Mutating a nanobody against an RNA-binding domain protein

The target was multiple RNA-binding domain-containing protein 1-like, from Pentapetalae.

Target sequence, possibly a single domain of the protein: MLSFVLQSRSLFVKNLNFKTSDEALRKYFSEQIKEGKVLSVRVKKHLKNGKNVSMGFGFLELDSVETAANVCRDLQGTVLDGHALILQLCHAKKDDQVRKNVDKDR

Starting nanobody, numbered sequentially along the chain rather than by an antibody scheme: QVQLVESGGGLVQAGGSLRLSCAASGSTSNIIMVGWYRQAPGKERELVAAIRIKTGTTYYADSVKGRFTISRDNAKNTVYLQMNSLKPEDTAVYYCAAKVYGTADFYWGQGTQVTVSS

The two are predicted to dock like this:
Amino acid sequence: MLSFVLQSRSLFVKNLNFKTSDEALRKYFSEQIKEGKVLSVRVKKHLKNGKNVSMGFGFLELDSVETAANVCRDLQGTVLDGHALILQLCHAKKDDQVRKNVDKDR
Amino acid sequence: QVQLVESGGGLVQAGGSLRLSCAASGSTSNIIMVGWYRQAPGKERELVAAIRIKTGTTYYADSVKGRFTISRDNAKNTVYLQMNSLKPEDTAVYYCAAKVYGTADFYWGQGTQVTVSS
């Protein structure tokens, strides 16, 4: 398990208020991070009764592995839209594929 | 290193008001957010109000909206909680807490007792 985990530029963001939009999530992190840039954000949604509704979690991609680690540490438990955020460094498929390819090196 | 010192707690009749203060010292330029939390006997600690230092953006728990106001005084490195129209269910130990760059943990004050008599 641990041998497949790369340092990630992605964060899993949990405990989002269902009303928190992609725009609110991006704004929050862009305003609060000390160094680095937010490359992308996405609130996970599903179809319920004909509407796209938030699942209460999302993903954040930062400009570097160090930025992601710092954000995960620094903004852990801070409040957005009334909810204390739970942040976790993400084990993204892209990062796994890059590490897997490097490790395989043929 | 951030130290937080709360003050302003006490005994008050229902319908009354109190203002809590949370004075911060140390590396205060690194504070991201200050929150007021409370814990009543036999209950879990709960967030009451929070303020993001950089933007001034505030949050309030539904149970206190319209009655409590969080604010800051940048010159004094102090965050306040103005509590109006107090109710017996507001009785709790109130803590201020700060989230700071460079650590995953919150810094907590010692707590101040608020008691609202009916």
């Amino acid at each position: 398990m641990l041998s497949f985990v790369l340092q990630s530029r992605s964060l899993f963001v949990k405990n989002l208020n269902f009303k928190t939009s992609d725009e609110a999530l991006r704004k929050y992190f862009s305003e609060q991070i000390k160094e680095g840039k937010v490359l992308s954000v996405r609130v996970k949604k599903h179809l319920k009764n004909g509407k796209n509704v938030s699942m209460g979690f999302g993903f954040l991609e930062l400009d570097s592995v160090e930025t992601a680690a710092n954000v995960c540490r620094d903004l852990q438990g801070t409040v957005l839209d009334g909810h204390a955020l739970i942040l976790q460094l993400c084990h993204a498929k892209k990062d796994d594929q890059v590490r897997k390819n490097v490790d395989k090196d043929r | 290193q951030v130290q937080l010192v709360e003050s302003g707690g006490g005994l008050v009749q229902a319908g009354g008001s109190l203002r809590l203060s949370c004075a911060a010292s140390g590396s205060t330029s690194n504070i991201i957010m200050v929150g007021w939390y409370r814990q009543a006997p036999g209950k879990e600690r709960e967030l009451v109000a929070a303020i993001r230092i950089k933007t001034g953006t505030t949050y309030y728990a539904d149970s206190v909206k319209g009655r409590f106001t969080i604010s800051r005084d940048n010159a004094k490195n102090t965050v306040y909680l103005q509590m109006n129209s107090l109710k017996p269910e507001d009785t709790a130990v109130y803590y201020c807490a700060a989230k700071v760059y460079g650590t995953a943990d919150f810094y907590w004050g010692q707590g101040t007792q608020v008691t609202v008599s009916s």

All structures and binding outcomes here were computed predictions, and none was measured in an experiment.

The first trial, A104V, brought a decline in predicted affinity from the current lead, at that point the starting design. Ala104, in the binder's CDR3 loop, only grazed the target's Arg73, and valine did the same. The larger, branched side chain gained no new interaction, but the contacts did not explain why it fared worse. Alanine was kept.

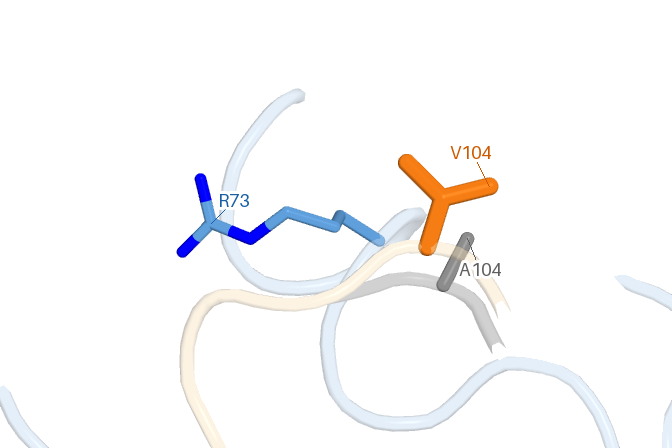
A104V beside target Arg73, with the old side chain in gray, the new one in orange and target residues in blue. Here and below, any dashes link polar atoms that lie close in one sampled model; the text follows the consensus of the predictions, so the two can differ.

With the mutation T55R, computed binding was greatly weakened relative to the current lead. Thr55 in the binder's CDR2 had rested against the target's Glu31, on a helix. Arginine beside glutamate might suggest a salt bridge, yet the variant could not be placed reliably on the target. Possibly a site that suited a short threonine could not accommodate so long a side chain, whatever its charge. Threonine stayed.

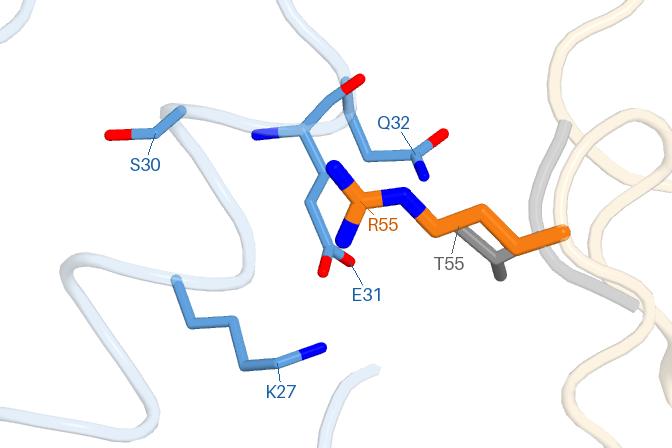
T55R laid onto the earlier design's pose, with target Lys27, Ser30, Glu31 and Gln32.

Set against the current lead, Y101P was predicted to bind far worse. The binder's Tyr101, in CDR3, had made a hydrogen bond to the backbone of target Gln32 while lying against target Lys34 and Asp74. With proline, the binding arrangement became uncertain. Proline has neither the reach nor the hydroxyl of tyrosine, and it also restricts the backbone, so lost contacts and an altered loop were both plausible causes. The mutation was dropped.

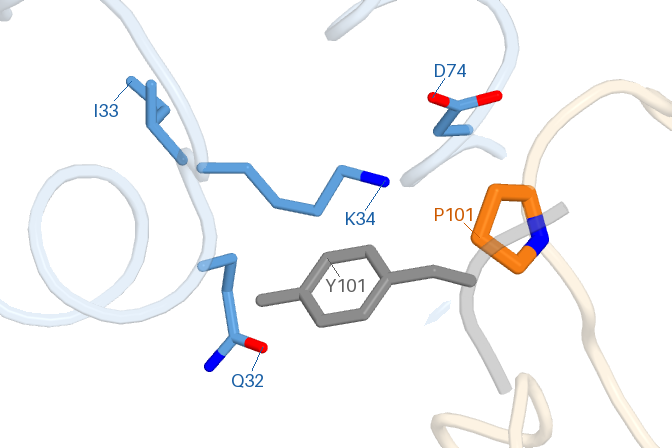
Y101P with target Gln32, Ile33, Lys34 and Asp74.

Predicted affinity for Y101D, at the same position, showed a steep decline from the current lead. No dependable complex emerged to replace the one in which tyrosine had touched target Gln32, Lys34 and Asp74. Aspartate could in principle attract Lys34, but it could also repel Asp74, and it was probably too short to cover the surface the ring had occupied. Tyrosine remained.

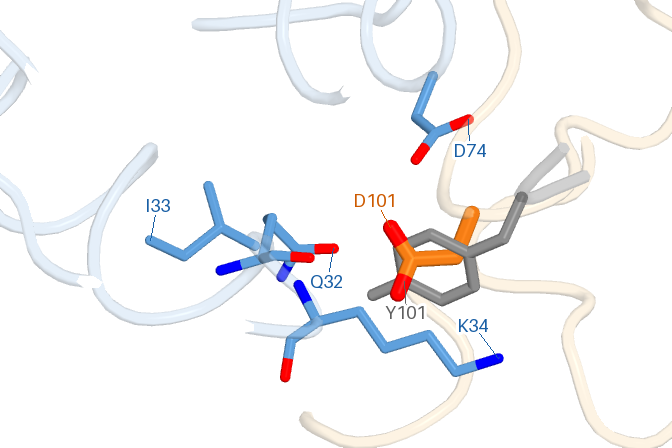
Y101D overlaid on the earlier design's pose, near target Gln32, Ile33, Lys34 and Asp74.

For the mutation R52E, the prediction was much weaker binding relative to the current lead. Arg52 in the binder's CDR2 had lain against the target's Tyr28, whereas the glutamate variant had no trustworthy placement. Arginine offers an aromatic ring a long chain and a flat, positive end. Glutamate is shorter and negative, and it may have been a poor partner both for that ring and for nearby target Glu31. It was not carried forward.

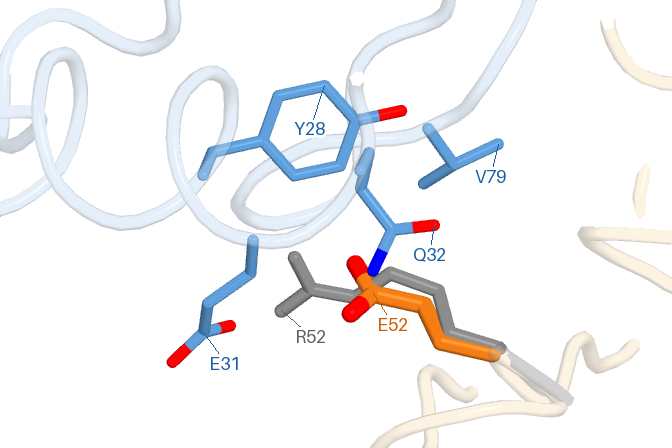
R52E superimposed on the earlier design's pose, with target Tyr28, Glu31, Gln32 and Val79.

The next trial compared Y101S with the current lead, and modelled binding came out far worse. Serine retained a hydroxyl, but held it close to the binder's backbone, and the variant's position on the target was unresolved. The likely lesson was that a hydroxyl alone could not stand in for tyrosine, whose ring supplied both reach toward target Gln32 and a surface for target Lys34 and Asp74. The lead was unchanged.

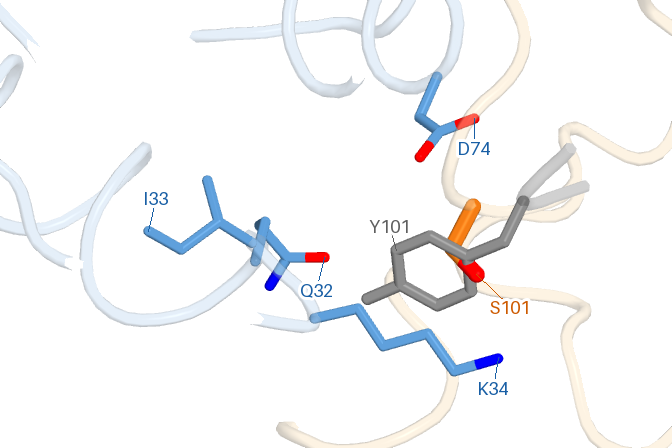
Y101S laid onto the earlier design's pose, beside target Gln32, Ile33, Lys34 and Asp74.

Y101K gave a large fall in expected affinity from the current lead and was discarded. Lysine had length and a charge that might have paired with target Asp74, but it also risked repulsion from target Lys34. No reliable binding geometry was found. Since rigid, acidic, small polar and basic replacements had all fared badly, the simplest inference was that losing tyrosine mattered more than the identity of its substitute.

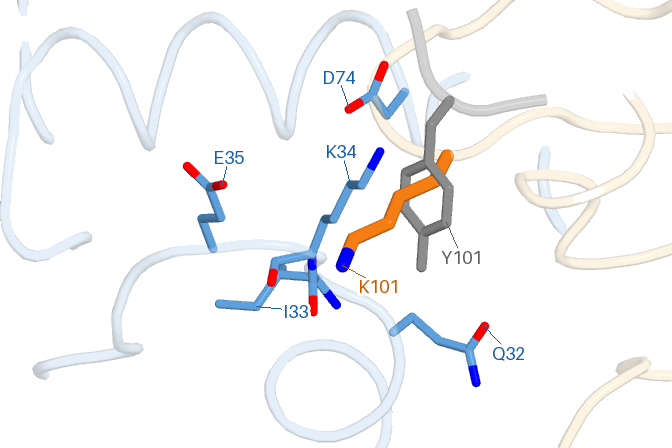
Y101K overlaid on the earlier design's pose, with target Gln32, Ile33, Lys34, Glu35 and Asp74.

With the mutation G102S, predicted binding was sharply weakened relative to the current lead. The binder's Gly102, in CDR3, had used its backbone to form a hydrogen bond with target Asp74, and the serine variant could not be positioned with confidence. Glycine permits close approaches and backbone angles that other residues resist, so even a small side chain may have crowded the site or reshaped the loop. Glycine was retained.

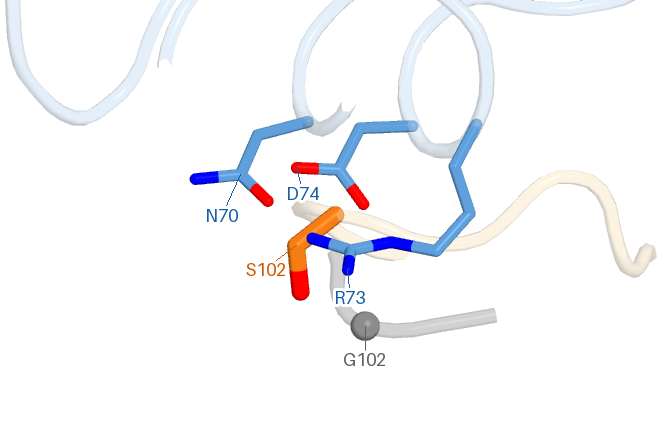
G102S superimposed on the earlier design's pose, near target Asn70, Arg73 and Asp74.

Against the current lead, K99R was computed to bind far worse. Lys99 in the binder's CDR3 had donated hydrogen bonds to the backbone of target Arg73 and Asp74, near the end of a helix, and had run alongside target Gln76 and Thr78. Arginine preserved the charge but yielded no convincing complex. The compact ammonium group of lysine probably fitted among those backbone oxygens in a way that the broad guanidinium group could not. Lysine stayed.

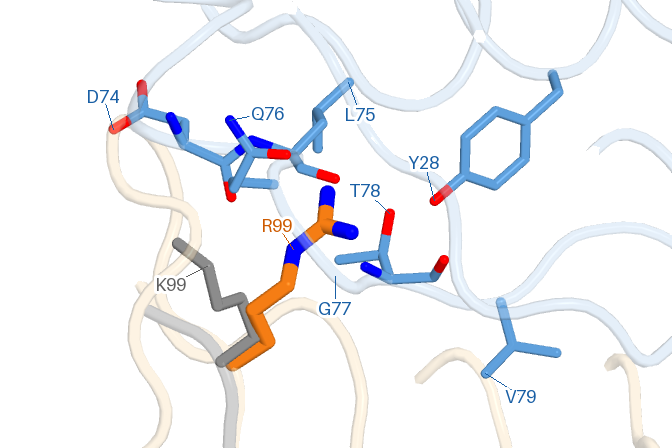
K99R laid onto the earlier design's pose, with target Tyr28 and the stretch from Asp74 to Val79.

Modelled affinity for Y59F dropped a long way from the current lead. The binder's Tyr59, in CDR2, had sat against target Val79 and Gly82. Phenylalanine removed only the hydroxyl, yet left the placement of the nanobody in doubt. No hydrogen bond to the target had been seen for that hydroxyl, so the contacts did not account for a loss of this size. The mutation was set aside.

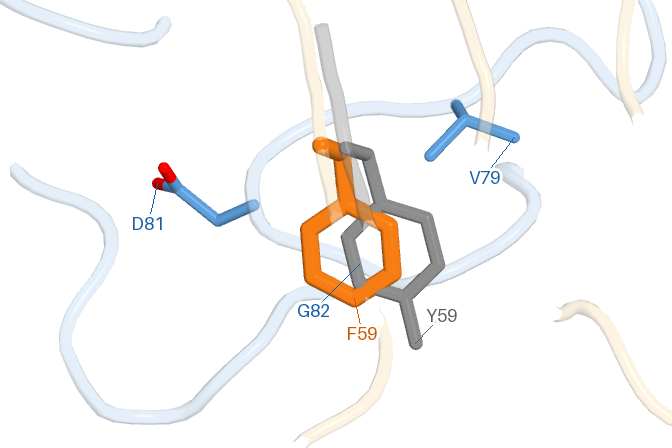
Y59F with target Val79, Asp81 and Gly82.

For the mutation N30Y, binding was predicted to weaken relative to the current lead. Asn30 in the binder's CDR1 had formed a hydrogen bond with target Lys34, and tyrosine instead leaned against that lysine. Contact survived, but the bulky ring apparently suited this spot less well than a small polar side chain. Asparagine was kept.

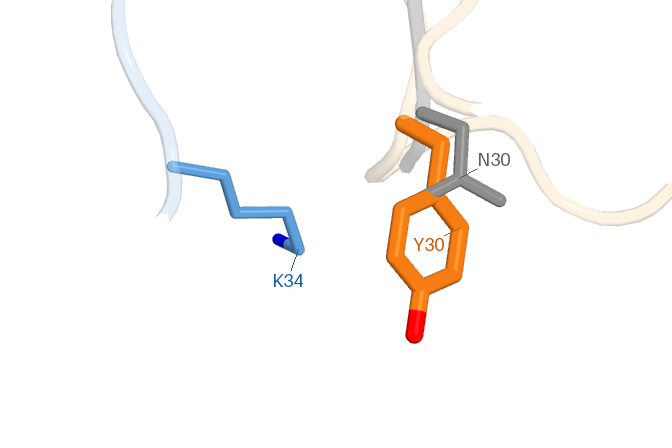
N30Y beside target Lys34.

Compared with the current lead, N30D was roughly equivalent in predicted binding. Aspartate, nearly the same shape as asparagine, turned the hydrogen bond with target Lys34 into a salt bridge. Charged groups give up favorable interactions with water when they pair, which may have offset the added attraction. The mutation was not adopted.

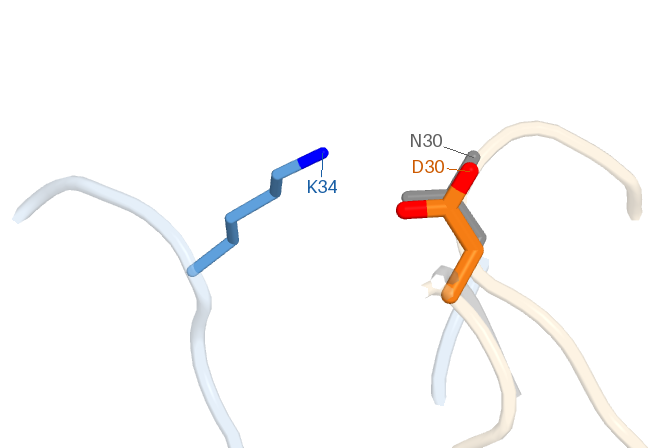
N30D beside target Lys34.

T103S brought an improvement in predicted affinity over the current lead. Thr103 in the binder's CDR3 had only brushed target Arg73 and Asp74, and serine touched them just as lightly, so the contacts did not explain the gain. Removing the methyl branch might have let the loop settle more easily, though this was conjecture. The design carrying Ser103 became the current lead.

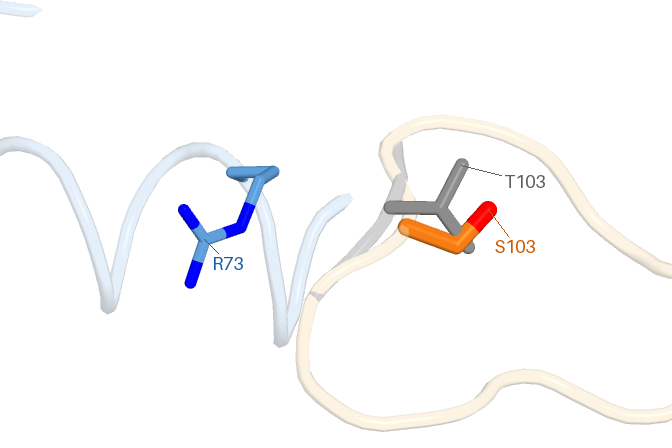
T103S beside target Arg73.

With the mutation I32P, computed binding was weakened relative to this new lead. The binder's Ile32, in CDR1, had nestled against target Asp74 and Leu75, whereas proline made only glancing contact with target Gln32 and Leu75. The branched hydrocarbon of isoleucine probably filled space that the compact proline ring left open, and a constrained backbone may have added to the cost. Isoleucine remained.

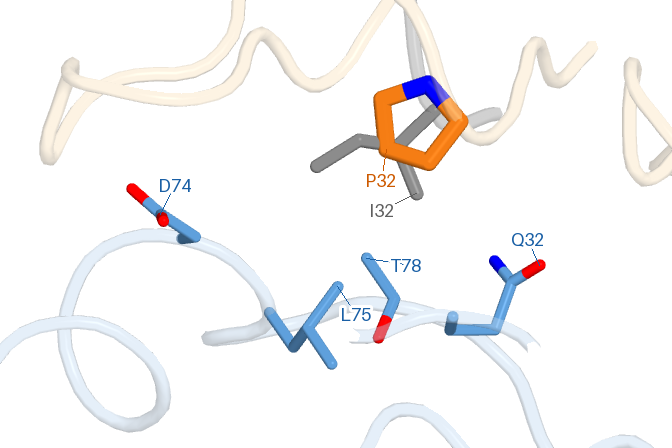
I32P with target Gln32, Asp74, Leu75 and Thr78.

Set against the current lead, R52Y was predicted to bind better. The binder's Arg52 had simply rested on target Tyr28. Tyrosine preserved that contact, extended it to target Gln32 and Thr78, and formed hydrogen bonds with Tyr28 and the backbone of target Val79. It thus linked the helix and strand sides of the site. Taken with the glutamate result, this suggested that the position rewarded a large side chain with a flat surface, especially one with a well-placed polar tip, and did not require positive charge. Tyr52 joined Ser103 in the current lead.

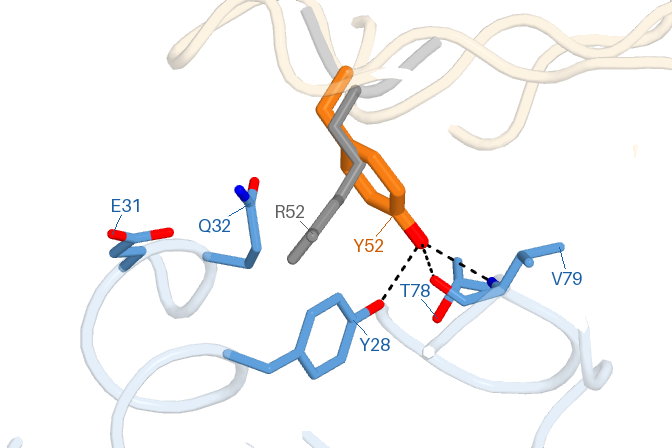
R52Y with target Tyr28, Glu31, Gln32, Thr78 and Val79.

Expected affinity for Y101E showed a large decline from the current lead. Glutamate formed a salt bridge with target Lys34, but also brought its negative charge close to target Asp74. The tyrosine's packing and its hydrogen bond to the backbone of target Gln32 disappeared, and the binder's Lys99 lost its hydrogen bond to the backbone of Asp74. The new charge pair seemingly could not repay the missing ring, the repulsion and the disturbance nearby. Tyr101 was retained.

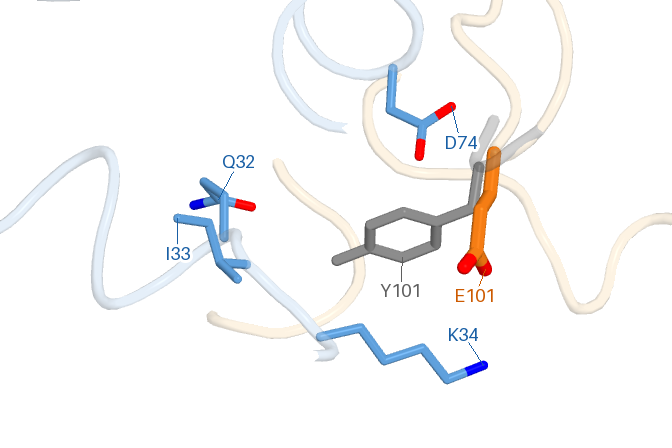
Y101E with target Gln32, Ile33, Lys34 and Asp74.

For the mutation N30S, predicted binding was essentially unchanged relative to the current lead. In that lead, the binder's Asn30 only skimmed target Lys34, and serine made no consistent contact with the target. There was apparently little to lose at this position, where small polar residues had been interchangeable and only bulky tyrosine had carried a cost. Asparagine stayed.

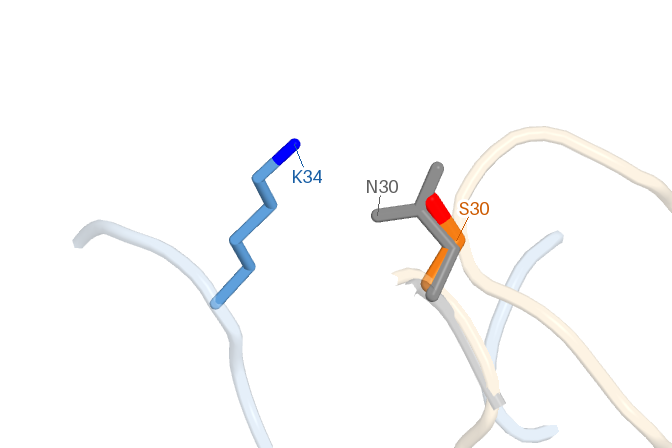
N30S beside target Lys34.

The best design overall carried T103S and R52Y. It was predicted to bind far better than the starting nanobody, and its interface was modelled with confidence.

Final sequence: QVQLVESGGGLVQAGGSLRLSCAASGSTSNIIMVGWYRQAPGKERELVAAIYIKTGTTYYADSVKGRFTISRDNAKNTVYLQMNSLKPEDTAVYYCAAKVYGSADFYWGQGTQVTVSS

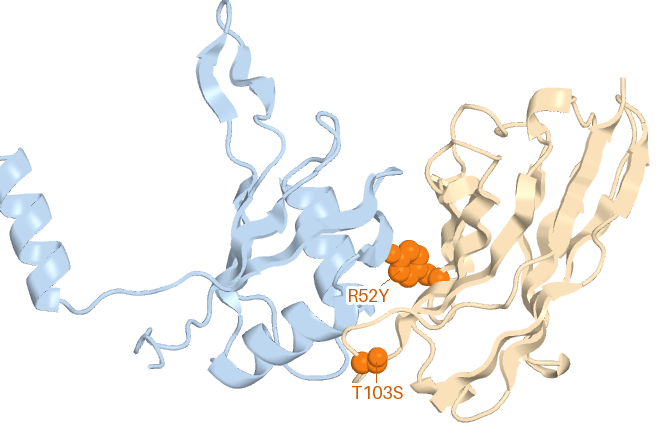
The whole final complex, with the target in pale blue, the binder in pale orange and the side chains that differ from the start as orange spheres.

For this target, the predictions favored a binder whose CDR3 met the region around target Asp74 with closely fitting residues. These were lysine at 99 to bond with the target backbone, tyrosine at 101 to combine packing with a hydrogen bond, and glycine at 102 for a close backbone approach. Beside them, serine was preferred to threonine at 103 and alanine to valine at 104, for unclear reasons. In CDR2, they favored tyrosine at 52 to reach from target Tyr28 to Val79, threonine over arginine at 55, and tyrosine with its hydroxyl intact at 59. In CDR1, they favored hydrophobic isoleucine at 32 and accepted asparagine, aspartate or serine at 30. The binder's Met33, Leu47 and Phe106 covered the target strand from Gly77 to Val79, and its Lys54 bonded to the backbone of target Glu31, although none of these was varied.

The predictions argued against proline at binder positions 32 or 101, a bulky ring at 30, and seemingly conservative swaps at 59 and 99. They also gave no reward for introducing a charge merely because an opposite one lay nearby. What they favored was a side chain that fitted the target's surface and could reach its backbone with a hydrogen bond.